Interface mutations in a helical minibinder against ribonuclease VapC

An arginine projecting from a helix of the target, the ribonuclease VapC, marked the binding site. Acidic residues flanked it, and beside it lay a hydrophobic surface bordered by loops with exposed backbone.

Target sequence: MIVLDTSALVTFLVGADALAEKVRTVSIGERLAAPHAVDLERASTLRGLVLGGKLPADEARRALDLLGIVKLRRYDHVPLLPRIWELRHNMGPYGAAYVALAESLDADLVTLDSKIARIPGLGCTVRDLRE

Starting binder sequence: MSEEEKKLLEKAEKFVKTEDGKIAVDYALSRVKYLRKKMKEKRKKNGGSEEEDEKQLPRFMLSHLIALGDMNNN

Modelled complex:
Amino acid sequence: MIVLDTSALVTFLVGADALAEKVRTVSIGERLAAPHAVDLERASTLRGLVLGGKLPADEARRALDLLGIVKLRRYDHVPLLPRIWELRHNMGPYGAAYVALAESLDADLVTLDSKIARIPGLGCTVRDLRE
Amino acid sequence: MSEEEKKLLEKAEKFVKTEDGKIAVDYALSRVKYLRKKMKEKRKKNGGSEEEDEKQLPRFMLSHLIALGDMNNN
Repeated sequence: MIVLDTSALVTFLVGADALAEKVRTVSIGERLAAPHAVDLERASTLRGLVLGGKLPADEARRALDLLGIVKLRRYDHVPLLPRIWELRHNMGPYGAAYVALAESLDADLVTLDSKIARIPGLGCTVRDLRE
Repeated sequence: MSEEEKKLLEKAEKFVKTEDGKIAVDYALSRVKYLRKKMKEKRKKNGGSEEEDEKQLPRFMLSHLIALGDMNNN
């Protein structure tokens, strides 16, 4: 089981380069876990791209439909809140939810954000695929 | 082709026939159309090879559907 953070999940869904192939390859043989907030976070990101003129609205809708059928095991974030709060000085709550989930599941956190890999004291293995 | 790659391809072939697989194929085809357009625009601005760009699209399709097929067989 692995946790893809927002950067890795977006790349998994829409990426067409070698980095996207790496993310998809890492996912082979794994169950994907995410906090429930992933769905609203994805919708918010896609909304921003559409309103910013960076993505056609029909493409964004198809990406939402795809997110709905991707086999993610979703977890409640309420049990994660104490750990999310501990991380408040190093990352925002959405990012911290992915870290806290990976820690609680004893799962690797897959990321494309090298800043996460540099945070000390994380209780999970961070796999920075951009490196 | 390795035995692992053959198994992954078989999973993808089975997956694309499911209701969820049809949604994934529809997305991937729409995405390929968009990517081809964006790659053409980038080539006009920055140069590059149409042949190399066009190789990326089947790789995207295969990579995408293999990963979803493997994941959705759990």

All structures and effects on binding came from a prediction model, and were presumably reasonable estimates rather than measurements. In the 74-residue binder, helix 2 ran past that arginine, target Arg62, while helix 3 covered target Phe12 and Arg24. Each candidate carried binder mutations made in the best design so far, termed the reference, and was compared with it.

The first candidate carried F15W/F60I/I66Y/A67R. Binder Phe60 had rested on target Gly15, Ala16 and Arg24, and Ala67 on target Phe12 and Arg24, while binder Phe15 and Ile66 were peripheral. As a result of these mutations, much predicted affinity was lost. No reliable complex emerged, perhaps because arginine crowded a space suited to alanine.

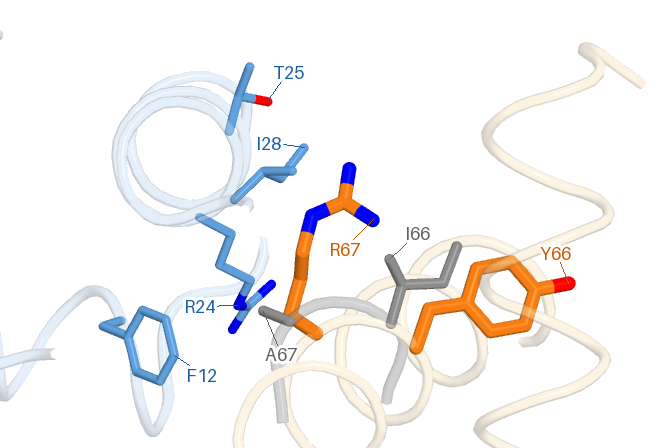
Binder A67R and I66Y near target Phe12, Arg24 and Ile28, with old side chains gray, new ones orange and target residues blue. In every panel, a dashed line is a polar contact in that particular model; only those that persist from model to model count as bonds in the text.

The K17E/D20E/Q56R/M71Q variant was also built from the starting design. Binder Met71 had contacted target Phe12, Leu32, Val70 and Lys71, and Asp20 target Ile69; the other two made little or no contact. It was predicted to be neither stronger nor weaker and was not kept. Binder Gln71 hydrogen-bonded to the backbone of target Ser27 and Glu30, but binder Tyr27 and Tyr34 lost their bonds to the target backbone, possibly offsetting this.

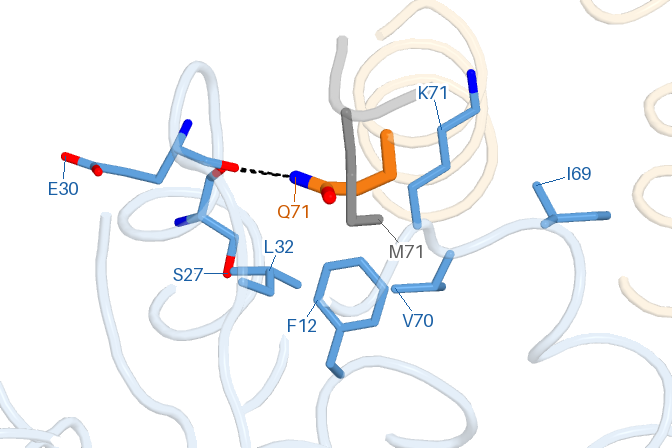
Binder M71Q among target Phe12, Ser27, Glu30 and Leu32.

L35P/R59V/F60W/L68M altered binder Leu35 and Phe60, both on target Ala16, Leu68 on target Phe12, and Arg59, which paired with target Glu21. In this binder, the set sharply reduced predicted binding. Docking became uncertain, plausibly because proline disturbed helix 2 and valine could not form the salt bridge.

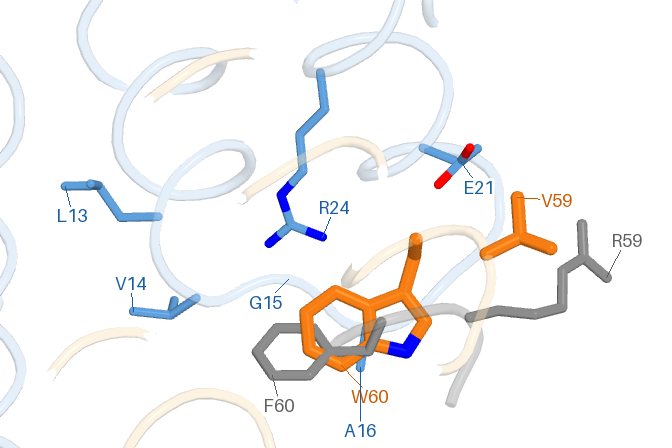
Binder F60W and R59V near target Ala16, Glu21 and Arg24.

Next came I23E/Y27F/Y34F/H64N. Binder Ile23 had touched target Asp65 and Ile69. Binder Tyr27 and His64 had bonded to the backbone of target Leu13, and Tyr34 to that of target Lys54. As a result of the mutations, predicted affinity was gained, and this became the reference. Binder Glu23 formed a salt bridge with target Arg62, Phe27 lay against target Leu13, Ala63 and Leu66, Phe34 covered target Lys54 to Pro56, and Asn64 kept the backbone bond. Charge pairing and nonpolar packing may both have helped, although no mutation was isolated.

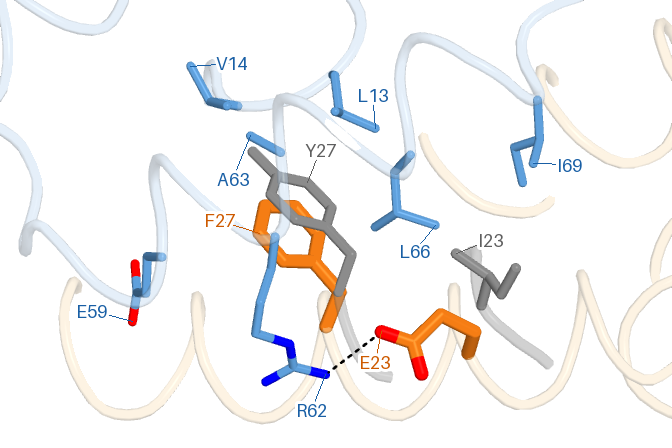
Binder Y27F and I23E near target Leu13, Arg62 and Leu66.

The single M71Q variant was built from this reference, in which the methionine lay against target Phe12, Leu32, Val70 and Lys71. It was predicted to be much the stronger binder and was carried forward. Glutamine retained most of that packing and bonded to the backbone of target Ser27 and Glu30, so its amide probably satisfied polar groups at the rim of the hydrophobic patch. The same mutation had earlier brought no net gain, suggesting that the background or accompanying mutations mattered.

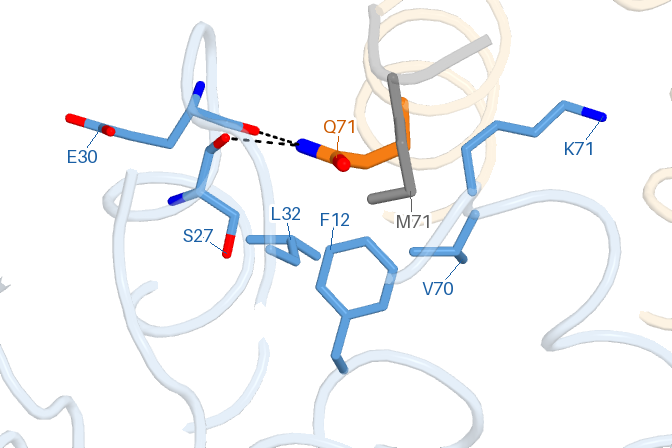
Binder M71Q beside target Phe12, Ser27, Glu30 and Val70.

S30E/F34H/F60M/L68I changed binder Ser30, bonded to target Glu59, together with Phe34 on the target's Lys54 loop, Phe60 on target Gly15 and Ala16, and Leu68 on target Ile69. Here the mutations greatly weakened modelled binding. Binder Glu30 only grazed the target, His34 and Met60 covered less of their loops, and the salt bridge to target Glu21 disappeared. Several small losses probably added up.

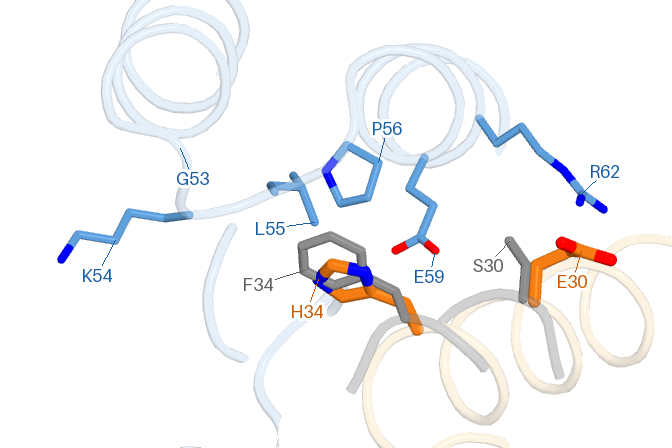
Binder F34H and S30E near target Pro56, Glu59 and Arg62.

D26Q/S30N/F60D/Q71R replaced binder Asp26, a partner of target Arg62, and the residues contacting target Glu59, Ala16 and the Ser27 backbone, respectively. As a result, expected affinity fell steeply. The binder had no dependable placement, possibly reflecting the removed charge pair and new charges at packed positions.

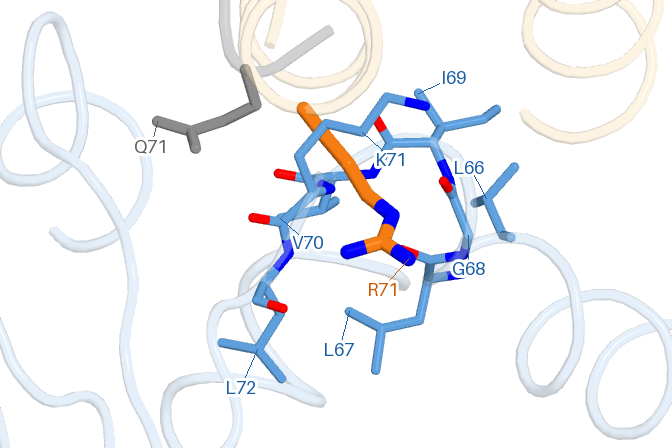
Binder Q71R, overlaid on the reference pose, with target Ile69, Val70 and Lys71.

The S30D/N46E/N72A/N73L variant came from the same reference. Binder Ser30 had bonded to target Glu59 and Asn72 to the backbone of target Ile69; the other asparagines had no stable contact. It was computed to bind about equally well and was set aside. Binder Asp30 gained a salt bridge to target Arg62 as binder Asp26 lost its own, apparently an even exchange.

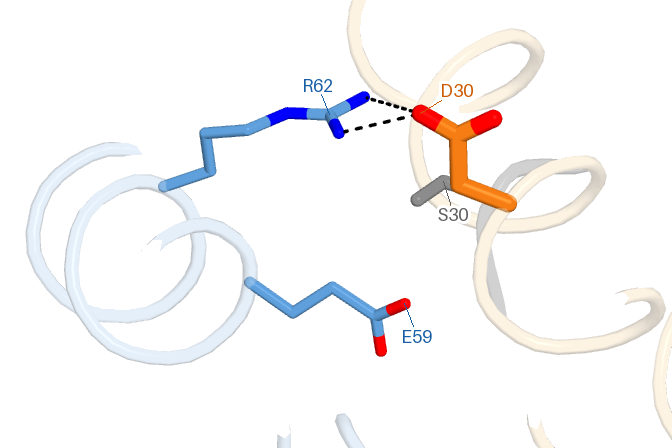
Binder S30D with target Glu59 and Arg62.

S30A/F34Q/Q56H/R59V affected, in order, the hydrogen bond to target Glu59, the packing on its Lys54 loop, a glancing contact with its Ala16 and the salt bridge to its Glu21. In this binder, the combination severely reduced predicted binding. No clear binding mode remained, perhaps because both helices lost contacts at once.

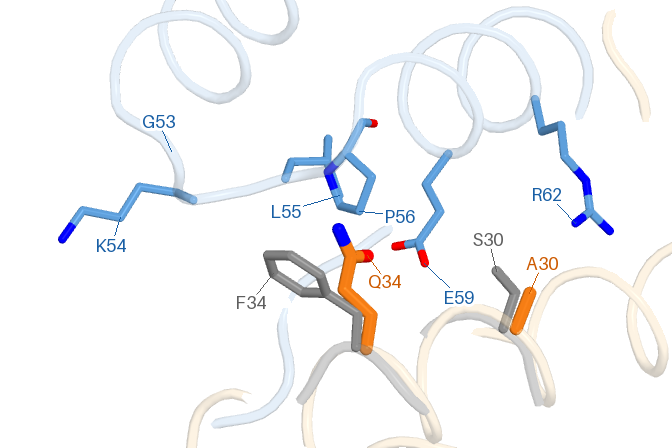
Binder F34Q and S30A, overlaid on the reference pose, near target Lys54, Pro56 and Glu59.

D70L replaced an aspartate that lay on target Ile28 and bonded to the backbone of target Gly29. As a result of this mutation alone, much predicted affinity was lost. Leucine still touched target Ile28 but could not make the hydrogen bond, which suggested that this loop needed a polar partner more than added hydrophobic surface.

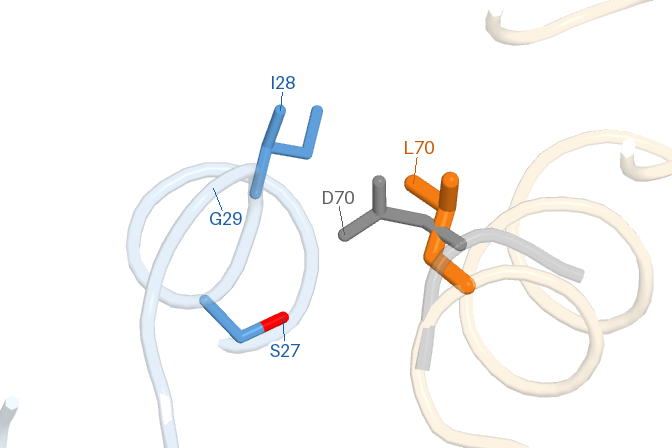
Binder D70L beside target Ser27, Ile28 and Gly29.

The S30D/N64H/Q71M/N73L variant was built next. Binder Ser30 had bonded to target Glu59, Asn64 to target Leu13, and Gln71 to target Ser27 and Glu30, while binder Asn73 was free. It was predicted to be much the weaker binder. Binder His64 preserved its backbone bond, but Met71 offered packing alone. Because S30D and N73L had appeared in a neutral candidate, losing the glutamine was the likeliest cause.

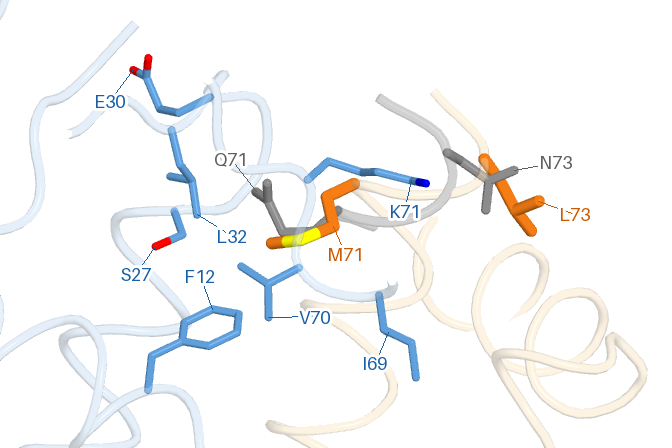
Binder Q71M and N73L near target Phe12, Glu30 and Lys71.

A24I/D26L/N64T/A67L changed binder Ala24, loosely beside target Leu66 and Ile69, Asp26 on target Arg62, Asn64 on target Leu13, and Ala67 on target Phe12 and Arg24. Together the mutations markedly reduced computed binding. The complex was poorly defined; larger side chains at the alanine positions may have held the helices away from the target.

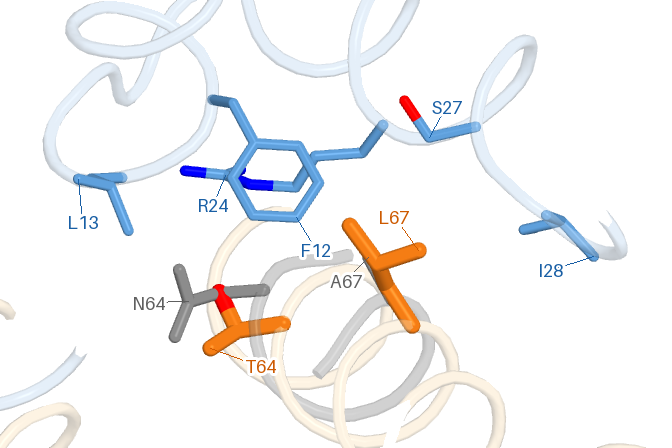
Binder A67L and N64T near target Phe12, Leu13 and Arg24.

In R31M/Q56Y/D70Y/Q71E, the original binder Arg31 had engaged target Val14 and Glu59, Gln56 had brushed target Ala16, and Asp70 and Gln71 had bonded to the target backbone from Ser27 to Glu30. The result was a large loss of predicted affinity. No convincing arrangement was found, consistent with disrupted hydrogen bonding at both ends of the site.

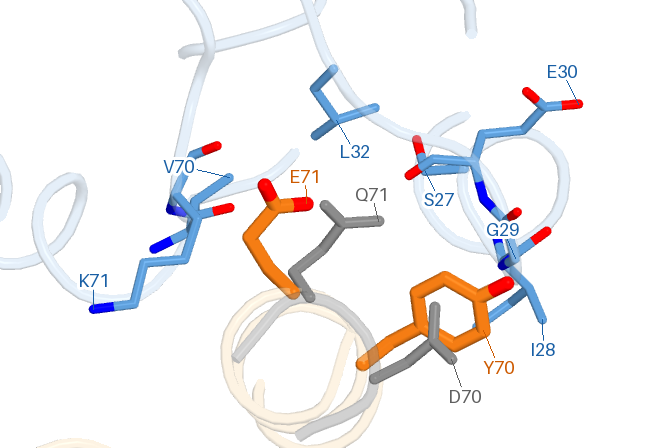
Binder Q71E and D70Y, overlaid on the reference pose, near target Ile28, Gly29 and Glu30.

The F27W/L29K/N46E/N72A variant was then built. Binder Phe27 had sat among target Val14, Glu59, Arg62, Ala63 and Leu66, and Asn72 on target Ile69; the other two lacked stable contacts. It was the stronger binder in the prediction and became the reference. Binder Trp27 reached target Leu13 and bonded to the backbone of target Glu59, while binder Arg31 gained a bond to the backbone of target Lys54. The larger ring with its NH donor was the probable source, since N46E and N72A had appeared in a neutral candidate and binder Lys29 made no lasting contact.

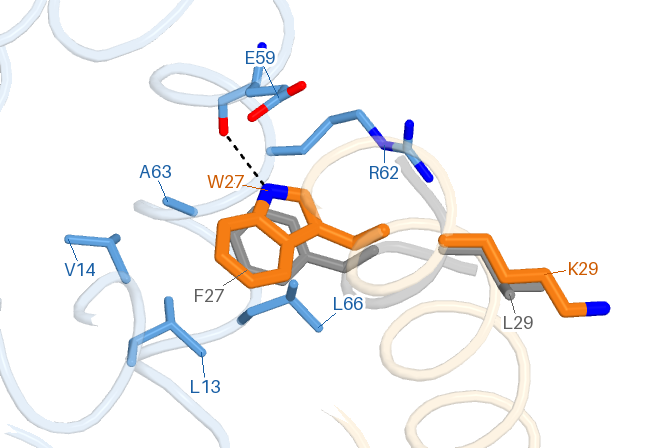
Binder F27W and L29K with target Leu13, Glu59, Arg62 and Leu66.

L8M/D20N/F34A/N64E altered the residues touching target Ile28, Ile69, the Lys54 loop and the Leu13 backbone, respectively. In this binder, the set strongly reduced expected binding, leaving no trustworthy pose. Alanine was presumably too small to cover the loop, and glutamate could not donate a hydrogen bond as asparagine could.

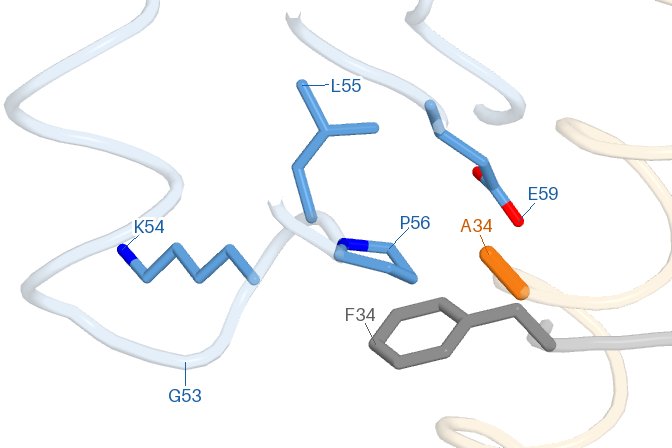
Binder F34A, overlaid on the reference pose, near target Lys54, Leu55 and Pro56.

E23I/W27F/A67P/A72N changed binder Glu23 and Trp27, both against target Arg62 and Leu66, Ala67 on target Phe12 and Arg24, and the peripheral binder Ala72. As a result, modelled affinity dropped sharply, and the binder could not be placed reliably. Three mutations restored previously tolerated residues, so proline within helix 3 was the main suspect.

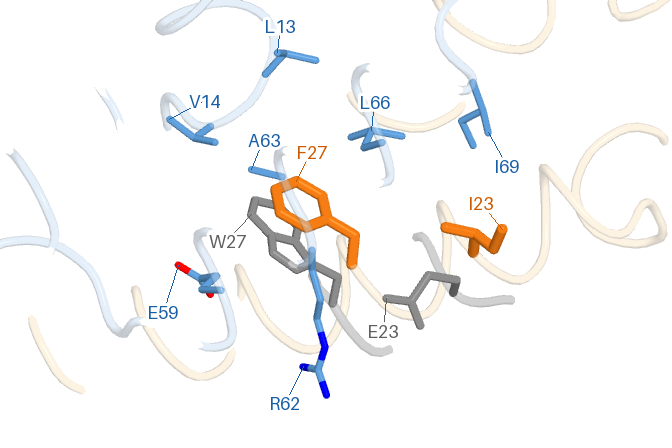
Binder W27F and E23I near target Arg62, Leu66 and Ile69.

The single S30D variant was built from the reference, replacing the serine bonded to target Glu59. It was predicted to be neither stronger nor weaker and was not retained. Binder Asp30 again took over target Arg62 from binder Asp26, and it lay near the like-charged target Asp58. The salt bridge seemed merely to have moved.

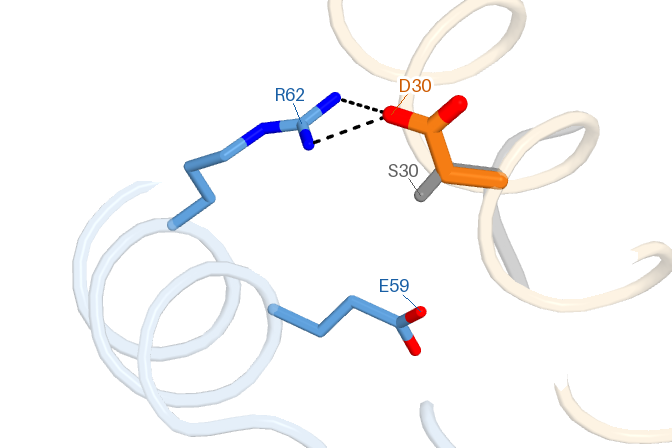
Binder S30D beside target Glu59 and Arg62.

D20N/A67G/L68K/D70P involved binder Asp20 on target Ile69, Ala67 and Leu68 on target Phe12, and Asp70 on the target's Gly29 loop. These mutations greatly reduced predicted binding and gave no well-defined complex. Glycine and proline may have destabilized helix 3, while lysine brought charge to a hydrophobic contact.

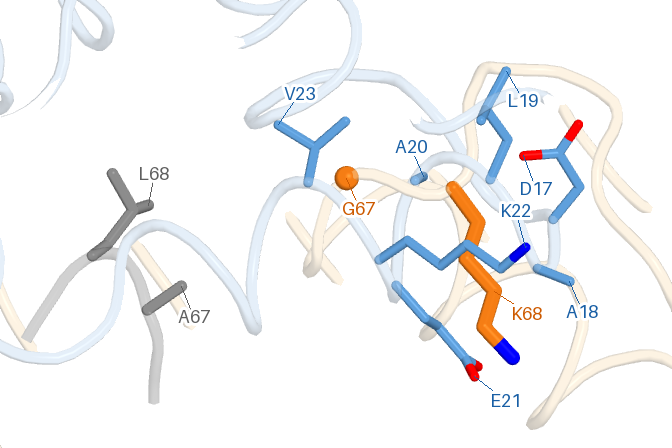
Binder L68K and A67G, overlaid on the reference pose, with target Asp17 to Val23.

W27Y/S30N/F34I/D70Y replaced the residues contacting target Leu13 and Ala63, Glu59, the Lys54 loop and the Gly29 backbone, respectively. As a result, much computed affinity was lost, and the binding mode was unresolved. Removing binder Asp70 may have sufficed, although the smaller side chains on helix 2 could also have contributed.

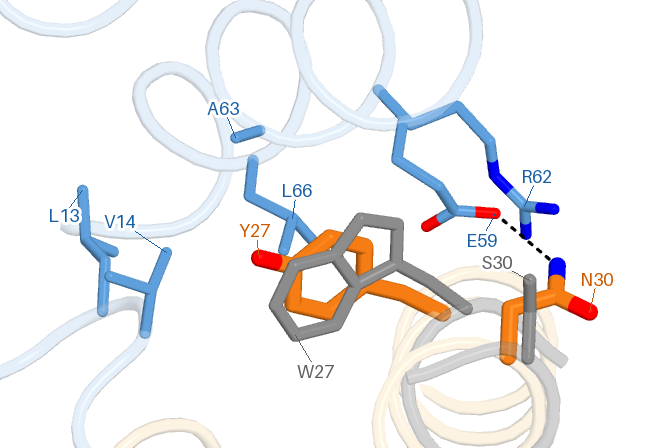
Binder W27Y and S30N near target Leu13, Glu59 and Arg62.

The best design carried I23E/Y27W/L29K/Y34F/N46E/H64N/M71Q/N72A. Its interface was modelled with confidence, and it was predicted to bind far better than the starting design.

Final binder sequence: MSEEEKKLLEKAEKFVKTEDGKEAVDWAKSRVKFLRKKMKEKRKKEGGSEEEDEKQLPRFMLSNLIALGDQANN

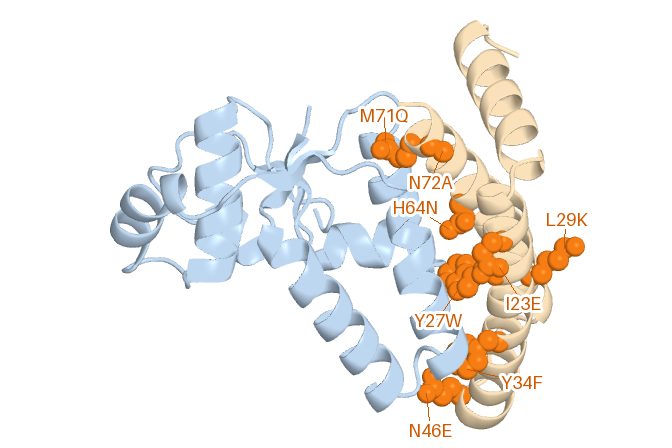
The final complex, with the target pale blue, the binder pale orange and side chains that differed from the start as orange spheres.

Overall, the predictions favored hydrophobic packing edged by hydrogen bonds to the target backbone. The clearest evidence, from single mutations, supported binder Gln71 and Asp70 as polar partners for target Ser27 to Glu30. Combined mutations supported tryptophan at binder position 27, phenylalanine at 34, a hydrogen-bond donor such as asparagine at 64, and acidic residues at 23 and 26 facing target Arg62. A further acid at binder position 30 added nothing. The favored design also kept binder Arg31 and Arg59 opposite target glutamates, hydrophobic binder Phe60 and Leu68, and the small Ala67. The predictions disfavored nonpolar replacements at binder positions 70 and 71 and, less certainly because mutations came in groups, bulk at 67, loss of the phenyl rings at 34 and 60, and proline or glycine within the contacting helices.